# Fitting a minibinder to a helical face of sigma-70

How do you cover an oily patch of protein that has acidic side chains all around it? Nonpolar groups gain from being buried, while carboxylates resist giving up their water unless they get a hydrogen bond or a positive charge in return. That is the problem posed by this site on RNA polymerase subunit sigma-70 from Romboutsia. All structures and binding outcomes here come from computation, and none has been measured.

The target sequence is: MEDKLIIKYINKQKEEGLSLLIEVYGDYINTVVKNNLRMLPNHQEECLNDILLSIWMNIKSFDNKKNTLKNWIGVVSKYKTIDYKRKYLNELKLYDIDDDLNIIDKNLLECEIKEEVNYLLQSLN

The starting binder, 73 residues long, is: MIDLIKLYTIFIRILLKKGVPTESFVKKVVKNSPREDVKKFKKLLENEADNTKNPKIKKSFIKYVKIVKEHLS

Predicted complex (target, then binder):
């Protein structure tokens, strides 16, 4: 019921649609950001803003025959957190460990990112 | 066709009303927008500050106007 109203209002360019999206899914999205970007706390606000804007501008592309709205929002949110991990890779090294683990940590992180991307692509298909 | 600066201003207003901070978004808009769009953005943010009765949201819009002014300087 709320999902249909969110989609309807945003497609009709009603401001109430974004307000309802945040009311229903704002805590869920923020939890995804906080859990996946714990190592980048100074970038969580920017990521949350990017996710909300992306959903608001792209909800016309959501196909409710292929996904629930919650699943689609979760995928968009996690994909954006992956973008932020890639973008700020150097900050991840400094937050986590000293310099001696740089090569191993980079390869492991890149492998984990690739696995997350592949998983998310399968979820959209 | 879509006036992105108007869209961004509406986005900021709604997020502030729901208690979601938007300072990082404002900085991103001014960094990535042509100077003429940034001037338009300033005027739209000034209008929001003038029309908002909620003191916390008004203070946020006033702060955002200052950020945009510093970029234009």
């Amino acid at each position: 019921m709320e999902d249909k109203l969110i989609i309807k209002y945003i497609n009709k360019q009603k401001e109430e649609g974004l307000s309802l999206l945040i009311e229903v899914y704002g805590d869920y999205i923020n939890t995804v950001v906080k859990n996946n970007l714990r190592m980048l706390p100074n970038h969580q606000e920017e990521c949350l803003n990017d996710i909300l804007l992306s959903i608001w501008m792209n909800i016309k592309s959501f196909d409710n025959k292929k996904n629930t709205l919650k699943n689609w929002i979760g995928v968009v949110s996690k994909y954006k957190t992956i973008d932020y991990k890639r973008k700020y890779l150097n900050e991840l090294k400094l937050y986590d460990i000293d310099d001696d683990l740089n090569i191993i940590d980079k390869n492991l992180l890149e492998c984990e990112i690739k696995e997350e991307v592949n998983y998310l692509l399968q979820s959209l298909n | 066709m879509i006036d992105l600066i108007k869209l961004y201003t509406i986005f900021i207003r709604i997020l502030l009303k729901k208690g979601v901070p938007t300072e990082s978004f404002v900085k991103k808009v001014v960094k990535n927008s042509p100077r003429e769009d940034v001037k338009k953005f300033k005027k739209l943010l000034e209008n929001e500050a003038d029309n908002t009765k909620n003191p916390k949201i008004k203070k946020s819009f006033i702060k955002y106007v200052k950020i945009v002014k510093e970029h234009l300087s």

The target's nonpolar patch consists of Leu18, Ile22, Leu48, Leu52, Leu53, Trp56 and Met57. Alongside lie its polar Ser19 and Asn49 and its acidic Glu15, Glu45, Glu46 and Asp50. The binder meets this surface with its first two helices and the loop between them. Each mutant is made from the best design so far, the incumbent, and compared with it.

1. What does Phe11→Tyr/Leu15→Asp do in the binder's first helix? Predicted affinity falls sharply. In the incumbent, Phe11 nestles among the target's Leu18, Asn49, Leu52, Leu53 and Trp56, while Leu15 rests against target Leu18, Ile22 and Leu52. The mutant cannot be placed reliably on the target. Burying a hydroxyl and a carboxylate in such oily surroundings is probably costly, though the blame cannot be divided between the edits.

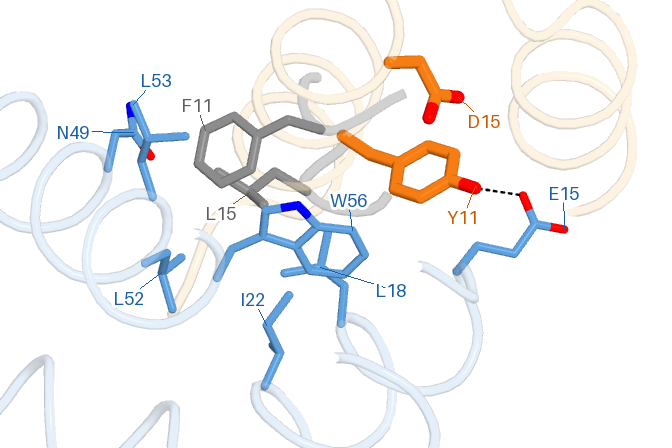
Phe11→Tyr/Leu15→Asp, with old side chains in gray, new ones in orange, and target residues including Leu18, Leu52 and Trp56 in blue. Each close-up shows one of several predicted models, with close polar atoms joined by dashes; only those that persist from model to model count as bonds in the text.

2. How does Lys28→Gly fare in the second helix? It brings a large fall in predicted affinity. The binder's lysine forms salt bridges with target Glu46 and Asp50, and with glycine there no dependable bound arrangement emerges. Glycine cannot reach those acids and also tends to loosen helices, so either effect could contribute.

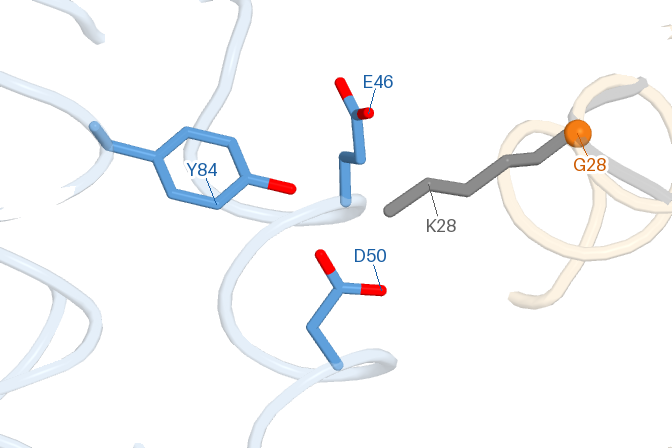
Lys28→Gly laid onto the earlier design's pose, beside target Glu46, Asp50 and Tyr84.

3. What about Lys28→Arg at the same position? Again predicted affinity falls steeply. Arginine keeps the salt bridges to target Glu46 and Asp50 and presses against Glu46, while the binder's Ser24 loses its contact with that glutamate. Positive charge is evidently not enough. The broader guanidinium group may disturb the local fit, although the contact changes look small for so large a loss.

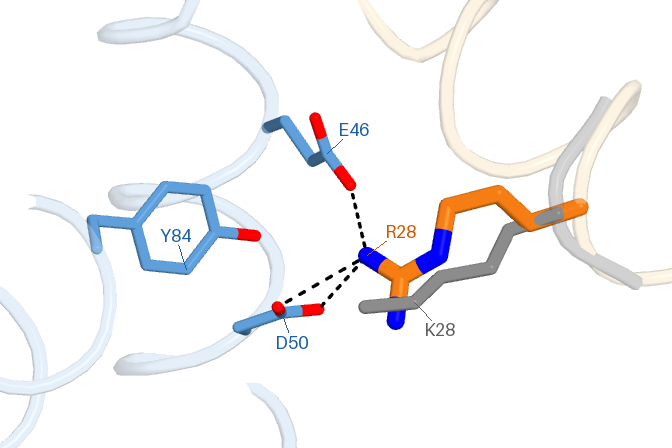
Lys28→Arg with target Glu46, Asp50 and Tyr84.

4. What follows from Phe11→Asn/Leu15→Gln in the first helix? Predicted affinity falls a long way, and the modelled complex becomes too uncertain to read. Polar amides replace the ring and the aliphatic chain that cover the target's Leu18, Leu52 and their neighbors. Neither amide is charged, which suggests that this pair of positions needs nonpolar bulk and that neutrality alone will not do.

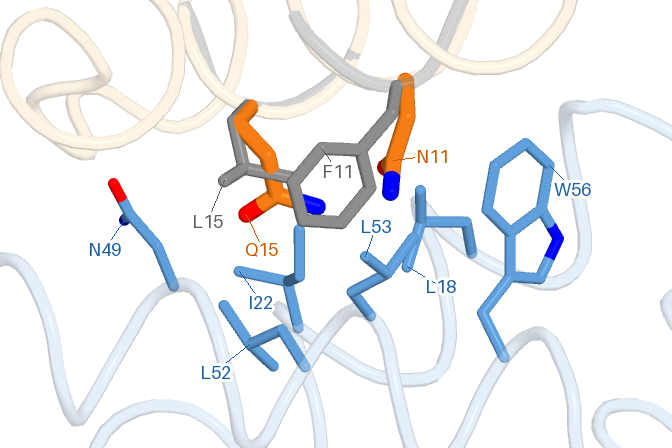
Phe11→Asn/Leu15→Gln laid onto the earlier design's pose, among target Leu18, Ile22, Asn49, Leu52, Leu53 and Trp56.

5. Does Ile10→Thr, also in the first helix, make a difference? Predicted affinity rises, and this mutant becomes the incumbent. Threonine touches the target's Glu15 and Trp56 just as isoleucine does, and further along the helix the binder's Lys18 gains contact and a salt bridge with target Glu23. A smaller, partly polar side chain plausibly suits a spot between an acid and an aromatic ring, and it may let the helix settle a little differently.

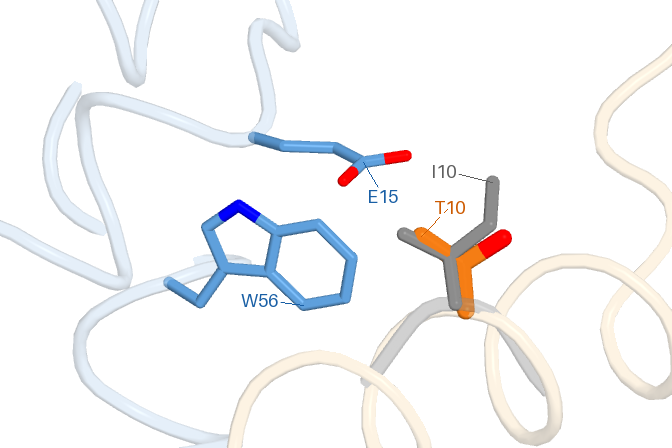
Ile10→Thr next to target Glu15 and Trp56.

6. With Thr10 carried forward, what does Thr22→Tyr do in the connecting loop? The result is a steep fall in predicted affinity. The binder's Thr22 only grazes target Glu45 and Asn49, yet the tyrosine mutant has no trustworthy placement. Those light contacts do not explain the loss. Perhaps the large ring crowds the interface, or the loop relies on threonine for its shape.

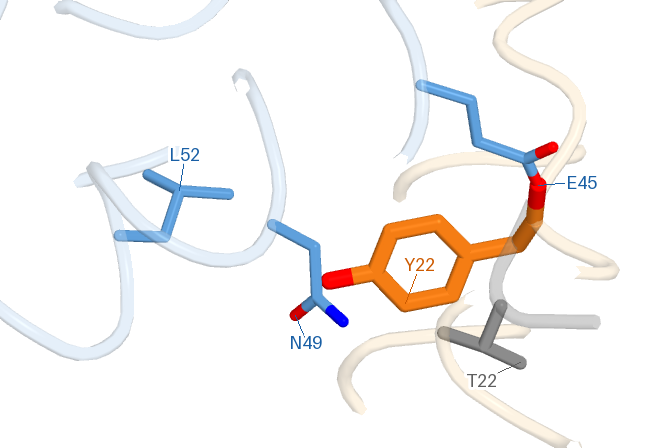
Thr22→Tyr near target Glu45, Asn49 and Leu52.

7. How does the first helix take Leu15→Met? Predicted affinity falls heavily. Leucine lies against the target's Leu18, Ile22 and Leu52, whereas methionine keeps Leu52 and trades the others for Asn49. The binder's Glu23 also loses its backbone hydrogen bond to target Glu45, and its Ser24 no longer rests on that residue. Both side chains are nonpolar, so leucine's branched shape seems to be what matters.

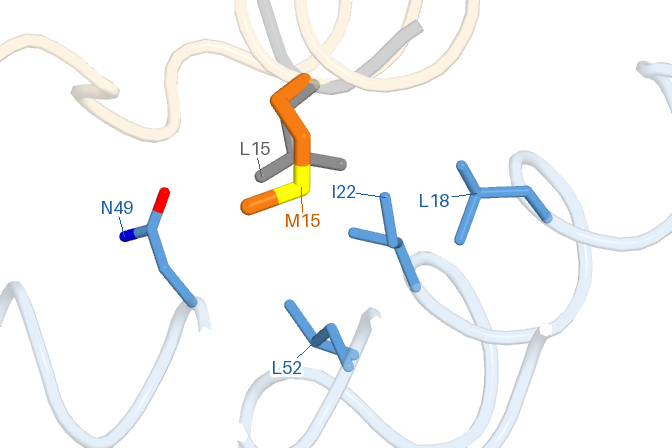
Leu15→Met with target Leu18, Ile22, Asn49 and Leu52.

8. What happens one residue earlier, with Ile14→Leu? Here too predicted affinity falls sharply. Isoleucine spans target Glu15, Leu18 and Ser19, but leucine misses Ser19. Nearby, the binder's Leu15 parts from target Leu18, and its Lys18 from target Glu23. Moving the branch one carbon away from the backbone apparently changes how this stretch of helix sits on the target.

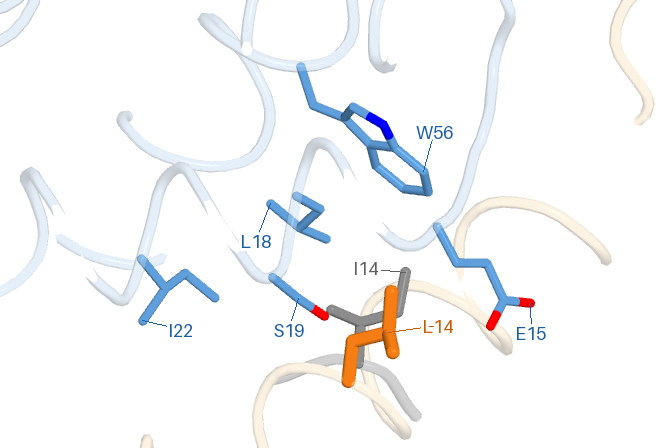
Ile14→Leu among target Glu15, Leu18, Ser19, Ile22 and Trp56.

9. What is the effect of Arg13→Glu in the same helix? Predicted affinity falls far below the incumbent's, and no convincing complex is found. The binder's arginine forms a salt bridge with target Glu15. Reversing its charge removes that pairing and would put one carboxylate near another, so repulsion is a likely cause.

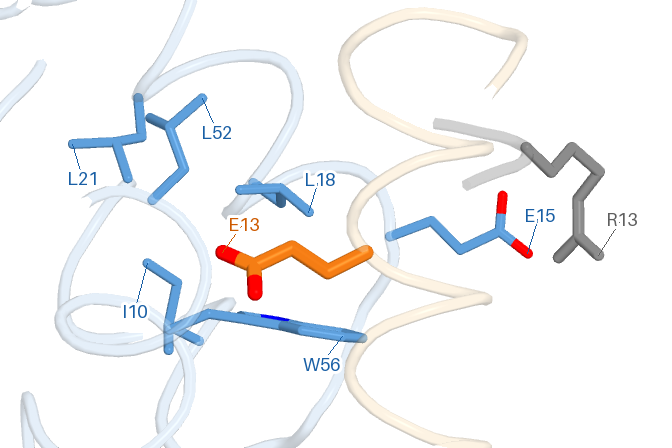
Arg13→Glu laid onto the earlier design's pose, with target residues including Glu15, Leu18 and Trp56.

10. How does Lys17→Arg/Lys18→His play out at the end of the first helix? Predicted affinity rises, making this the new incumbent. Binder position 17 has no lasting contact with the target before or after. At position 18, histidine gives up lysine's contact and salt bridge with target Glu23, stays against Ser19 and Ile22, and adds a hydrogen bond to Ser19. A compact ring with polar nitrogens may suit this mixed surface better than a flexible lysine, but the edits arrive together and neither can claim the gain alone.

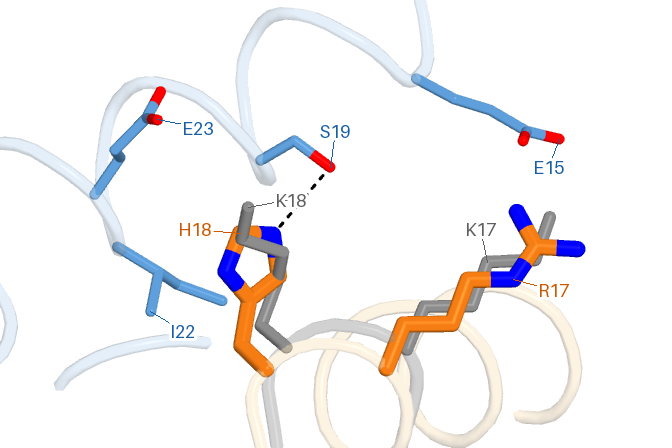
Lys17→Arg/Lys18→His with target Glu15, Ser19, Ile22 and Glu23.

11. On a binder now carrying Thr10, Arg17 and His18, what does Ile14→Val do? Predicted affinity holds about level, so the incumbent stays. Valine preserves the contacts with target Glu15, Leu18 and Ser19, and the binder's Arg17 picks up a salt bridge to Glu15. Valine and isoleucine both branch at the beta carbon, unlike leucine, so early branching looks more important here than size.

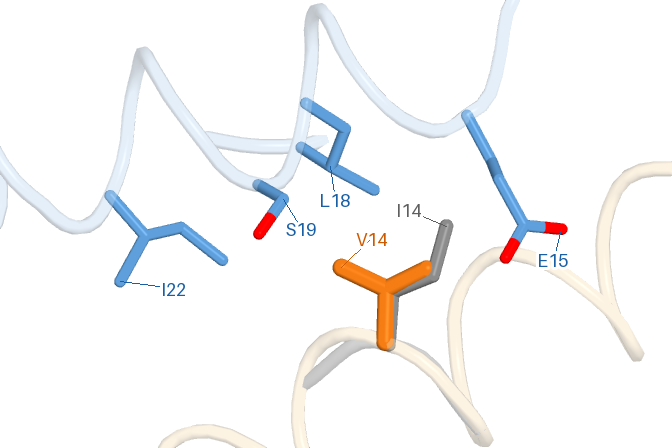
Ile14→Val beside target Glu15, Leu18, Ser19 and Ile22.

12. What comes of Thr22→Ala/Ser24→Gly, where the loop runs into the second helix? Predicted affinity falls. Alanine, like threonine, only brushes target Glu45 and Asn49. Glycine retains the backbone hydrogen bond to target Glu45 but loses serine's side-chain hydrogen bond to it, along with the packing against Glu45 and Glu46. The binder's Leu15 also slips off target Ile22 and Leu52, and its Lys28 sits less closely against Glu46. Either edit could be behind this loosening.

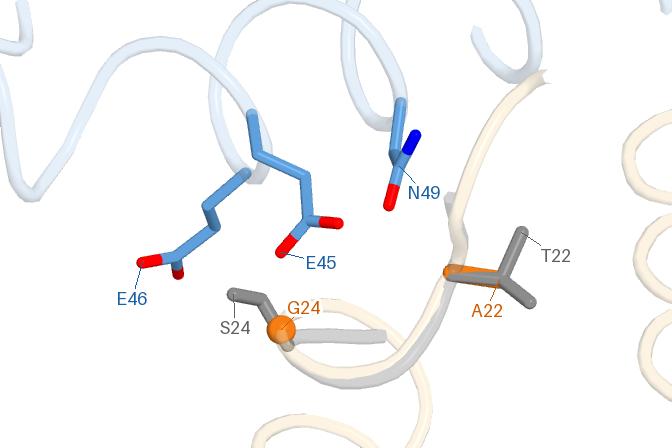
Thr22→Ala/Ser24→Gly with target Glu45, Glu46 and Asn49.

13. What about Leu7→Met/Lys28→Pro, with one edit in each helix? There is a fall in predicted affinity. Methionine keeps leucine's contact with target Trp56 and also reaches Met57, while proline loses all of lysine's hold on target Glu46 and Asp50. Lost salt bridges and a strained helix are plausible causes, though the edits are not separated. The contacts do not say why this fall is milder than those with glycine or arginine at position 28.

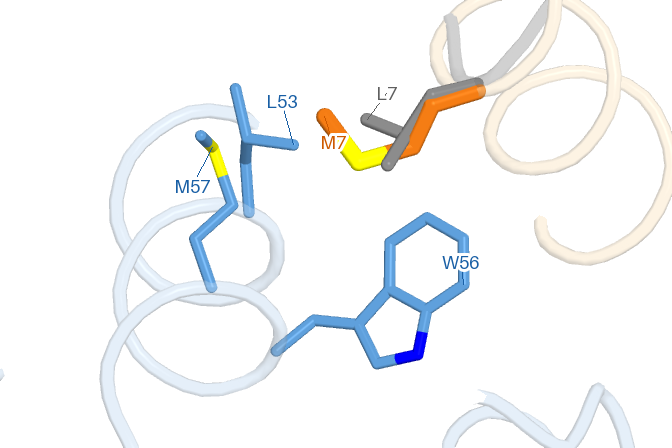
Leu7→Met near target Leu53, Trp56 and Met57.

14. Does Pro21→Met in the loop change anything? Predicted affinity is essentially unchanged, and the edit is not kept. Either residue leans on target Glu45 and makes a backbone hydrogen bond to target Asn49. A bond made by the main chain can survive a change of side chain, which may explain the tolerance.

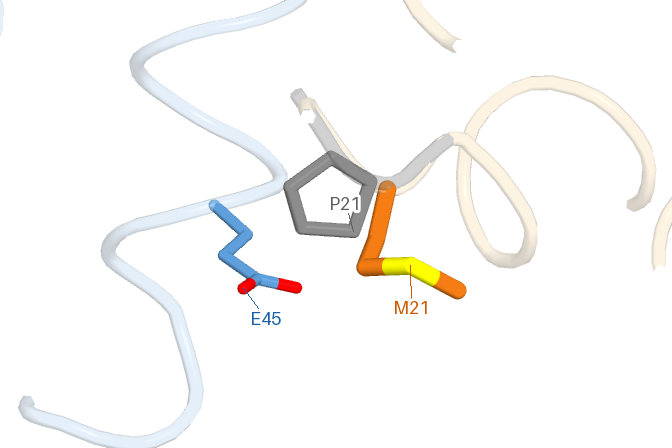
Pro21→Met beside target Glu45.

15. How does Asp3→Gly fare near the binder's N-terminus? It leaves predicted affinity about where it was, and the incumbent stands. Neither aspartate nor glycine engages the target consistently from this loop position, so there is presumably little at the interface to gain or lose.

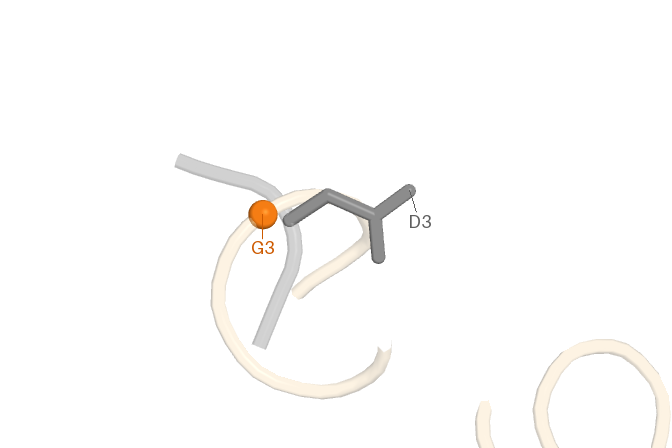
Asp3→Gly, with no target residue close enough to be drawn.

16. What does Phe11→Leu/Phe25→Gln do across the two helices? Predicted affinity falls drastically, leaving the binder's position on the target unresolved. In the incumbent, both rings touch target Asn49 and Leu53, and Phe11 also meets Leu18, Leu52 and Trp56. Leucine is smaller and glutamine is polar, so together they probably cover the oily patch poorly. The share owed to each is unknown.

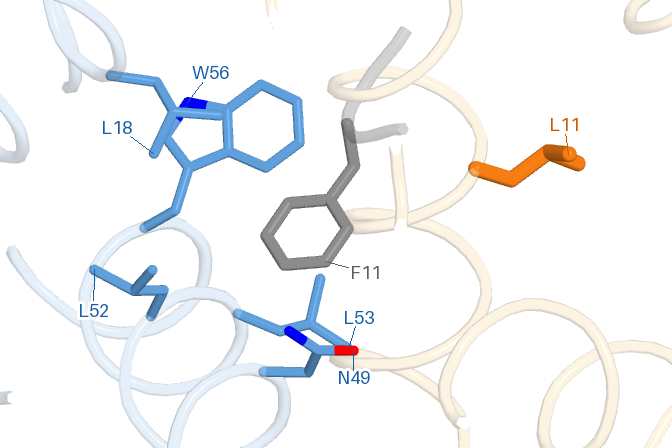
Phe11→Leu laid onto the earlier design's pose, among target Leu18, Asn49, Leu52, Leu53 and Trp56.

17. Where does Leu7→Glu/Pro21→Met lead, in the first helix and the loop? Predicted affinity falls. Glutamate hydrogen bonds to target Trp56 and touches Met57, but leucine's nonpolar contact with Trp56 disappears, as does that of the binder's Phe11. Met21 keeps proline's contacts and makes little difference alone, which points to Glu7. A new hydrogen bond seems poor compensation for uncovering the tryptophan ring.

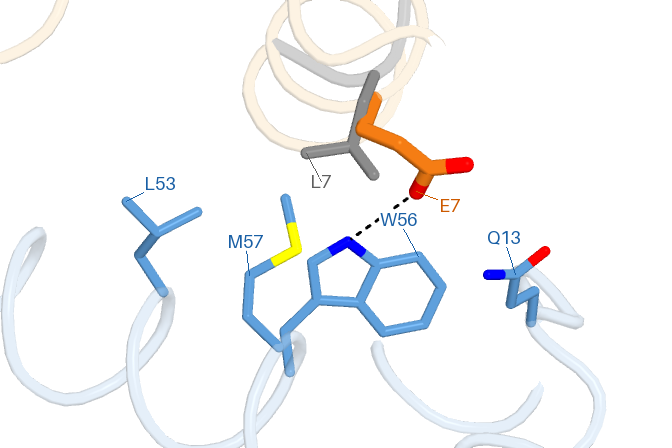
Leu7→Glu with target Gln13, Leu53, Trp56 and Met57.

18. What does the loop edit Thr22→Ala do by itself? Predicted affinity falls here as well. The glancing contacts with target Glu45 and Asn49 persist, but others rearrange. The binder's Tyr8 reaches target Leu53 and its Ser24 hydrogen bonds to Asn49, while its Phe11 leaves Asn49 and its Leu15 leaves Ile22 and Leu52. Leu15 slips the same way in mutant 12, suggesting that Thr22 helps position other parts of the binder.

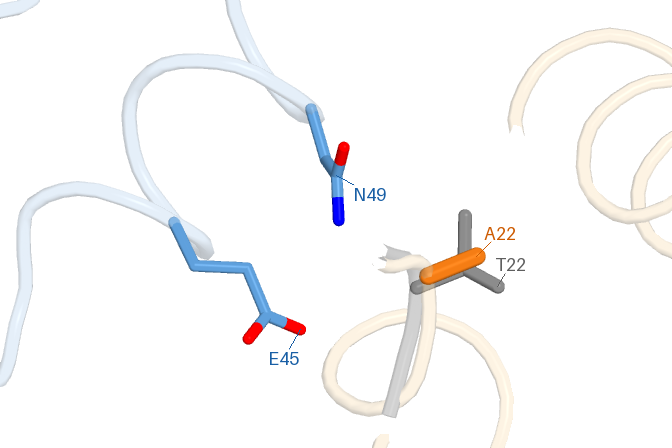
Thr22→Ala near target Glu45 and Asn49.

19. How do the two helices respond to Leu7→Tyr/Phe25→Tyr? Predicted affinity falls by a wide margin. Tyr7 keeps the contact with target Trp56 and adds Met57, and Tyr25 meets target Asn49 and Leu53 just as phenylalanine does. The contacts therefore offer no explanation. Extra bulk or a buried hydroxyl without a partner could be responsible, at either position.

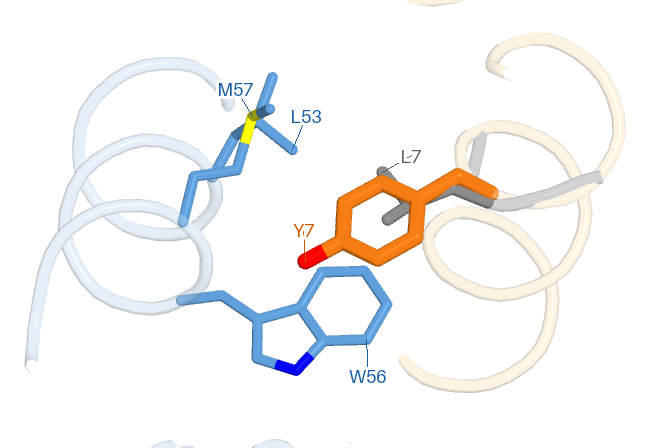
Leu7→Tyr beside target Leu53, Trp56 and Met57.

The best design overall is mutant 10, which carries Ile10→Thr/Lys17→Arg/Lys18→His. Its predicted affinity is higher than the starting binder's, and its interface is modelled with confidence.

Its sequence is: MIDLIKLYTTFIRILLRHGVPTESFVKKVVKNSPREDVKKFKKLLENEADNTKNPKIKKSFIKYVKIVKEHLS

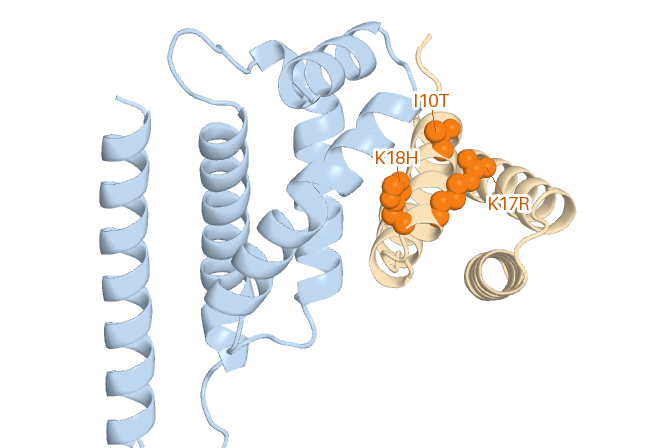
The whole final complex, with the target in pale blue, the binder in pale orange and the side chains that differ from the start as orange spheres.

So what does this target want from a binder? The predictions favor a closely fitted nonpolar center, with the binder's Phe11, Leu15 and Phe25 over the target's leucine-rich patch and its Leu7 against target Trp56. The evidence for the phenylalanines comes only from paired edits. Shape counts as well as oiliness: binder position 14 does best with beta-branched isoleucine or valine, and position 15 prefers leucine to methionine.

Around that center, the predictions favor specific polar partners. The binder's Arg13 pairs with target Glu15, its Lys28 with Glu46 and Asp50, and its Ser24 and nearby backbone with Glu45 and Asn49. The predicted gains come at the margins, from a small polar threonine at binder position 10 and from His18, facing target Ser19, together with Arg17. The binder's Thr22 is worth keeping despite its light contact, while positions 3 and 21 accept the replacements tried.

The predictions argue against polar side chains in the oily center, acids at binder positions 7 and 13, tyrosines at 7 and 25 together, and any of the tested replacements for Lys28. Even swaps that look conservative, such as Ile14→Leu or Lys28→Arg, are expected to cost a great deal of affinity on this surface.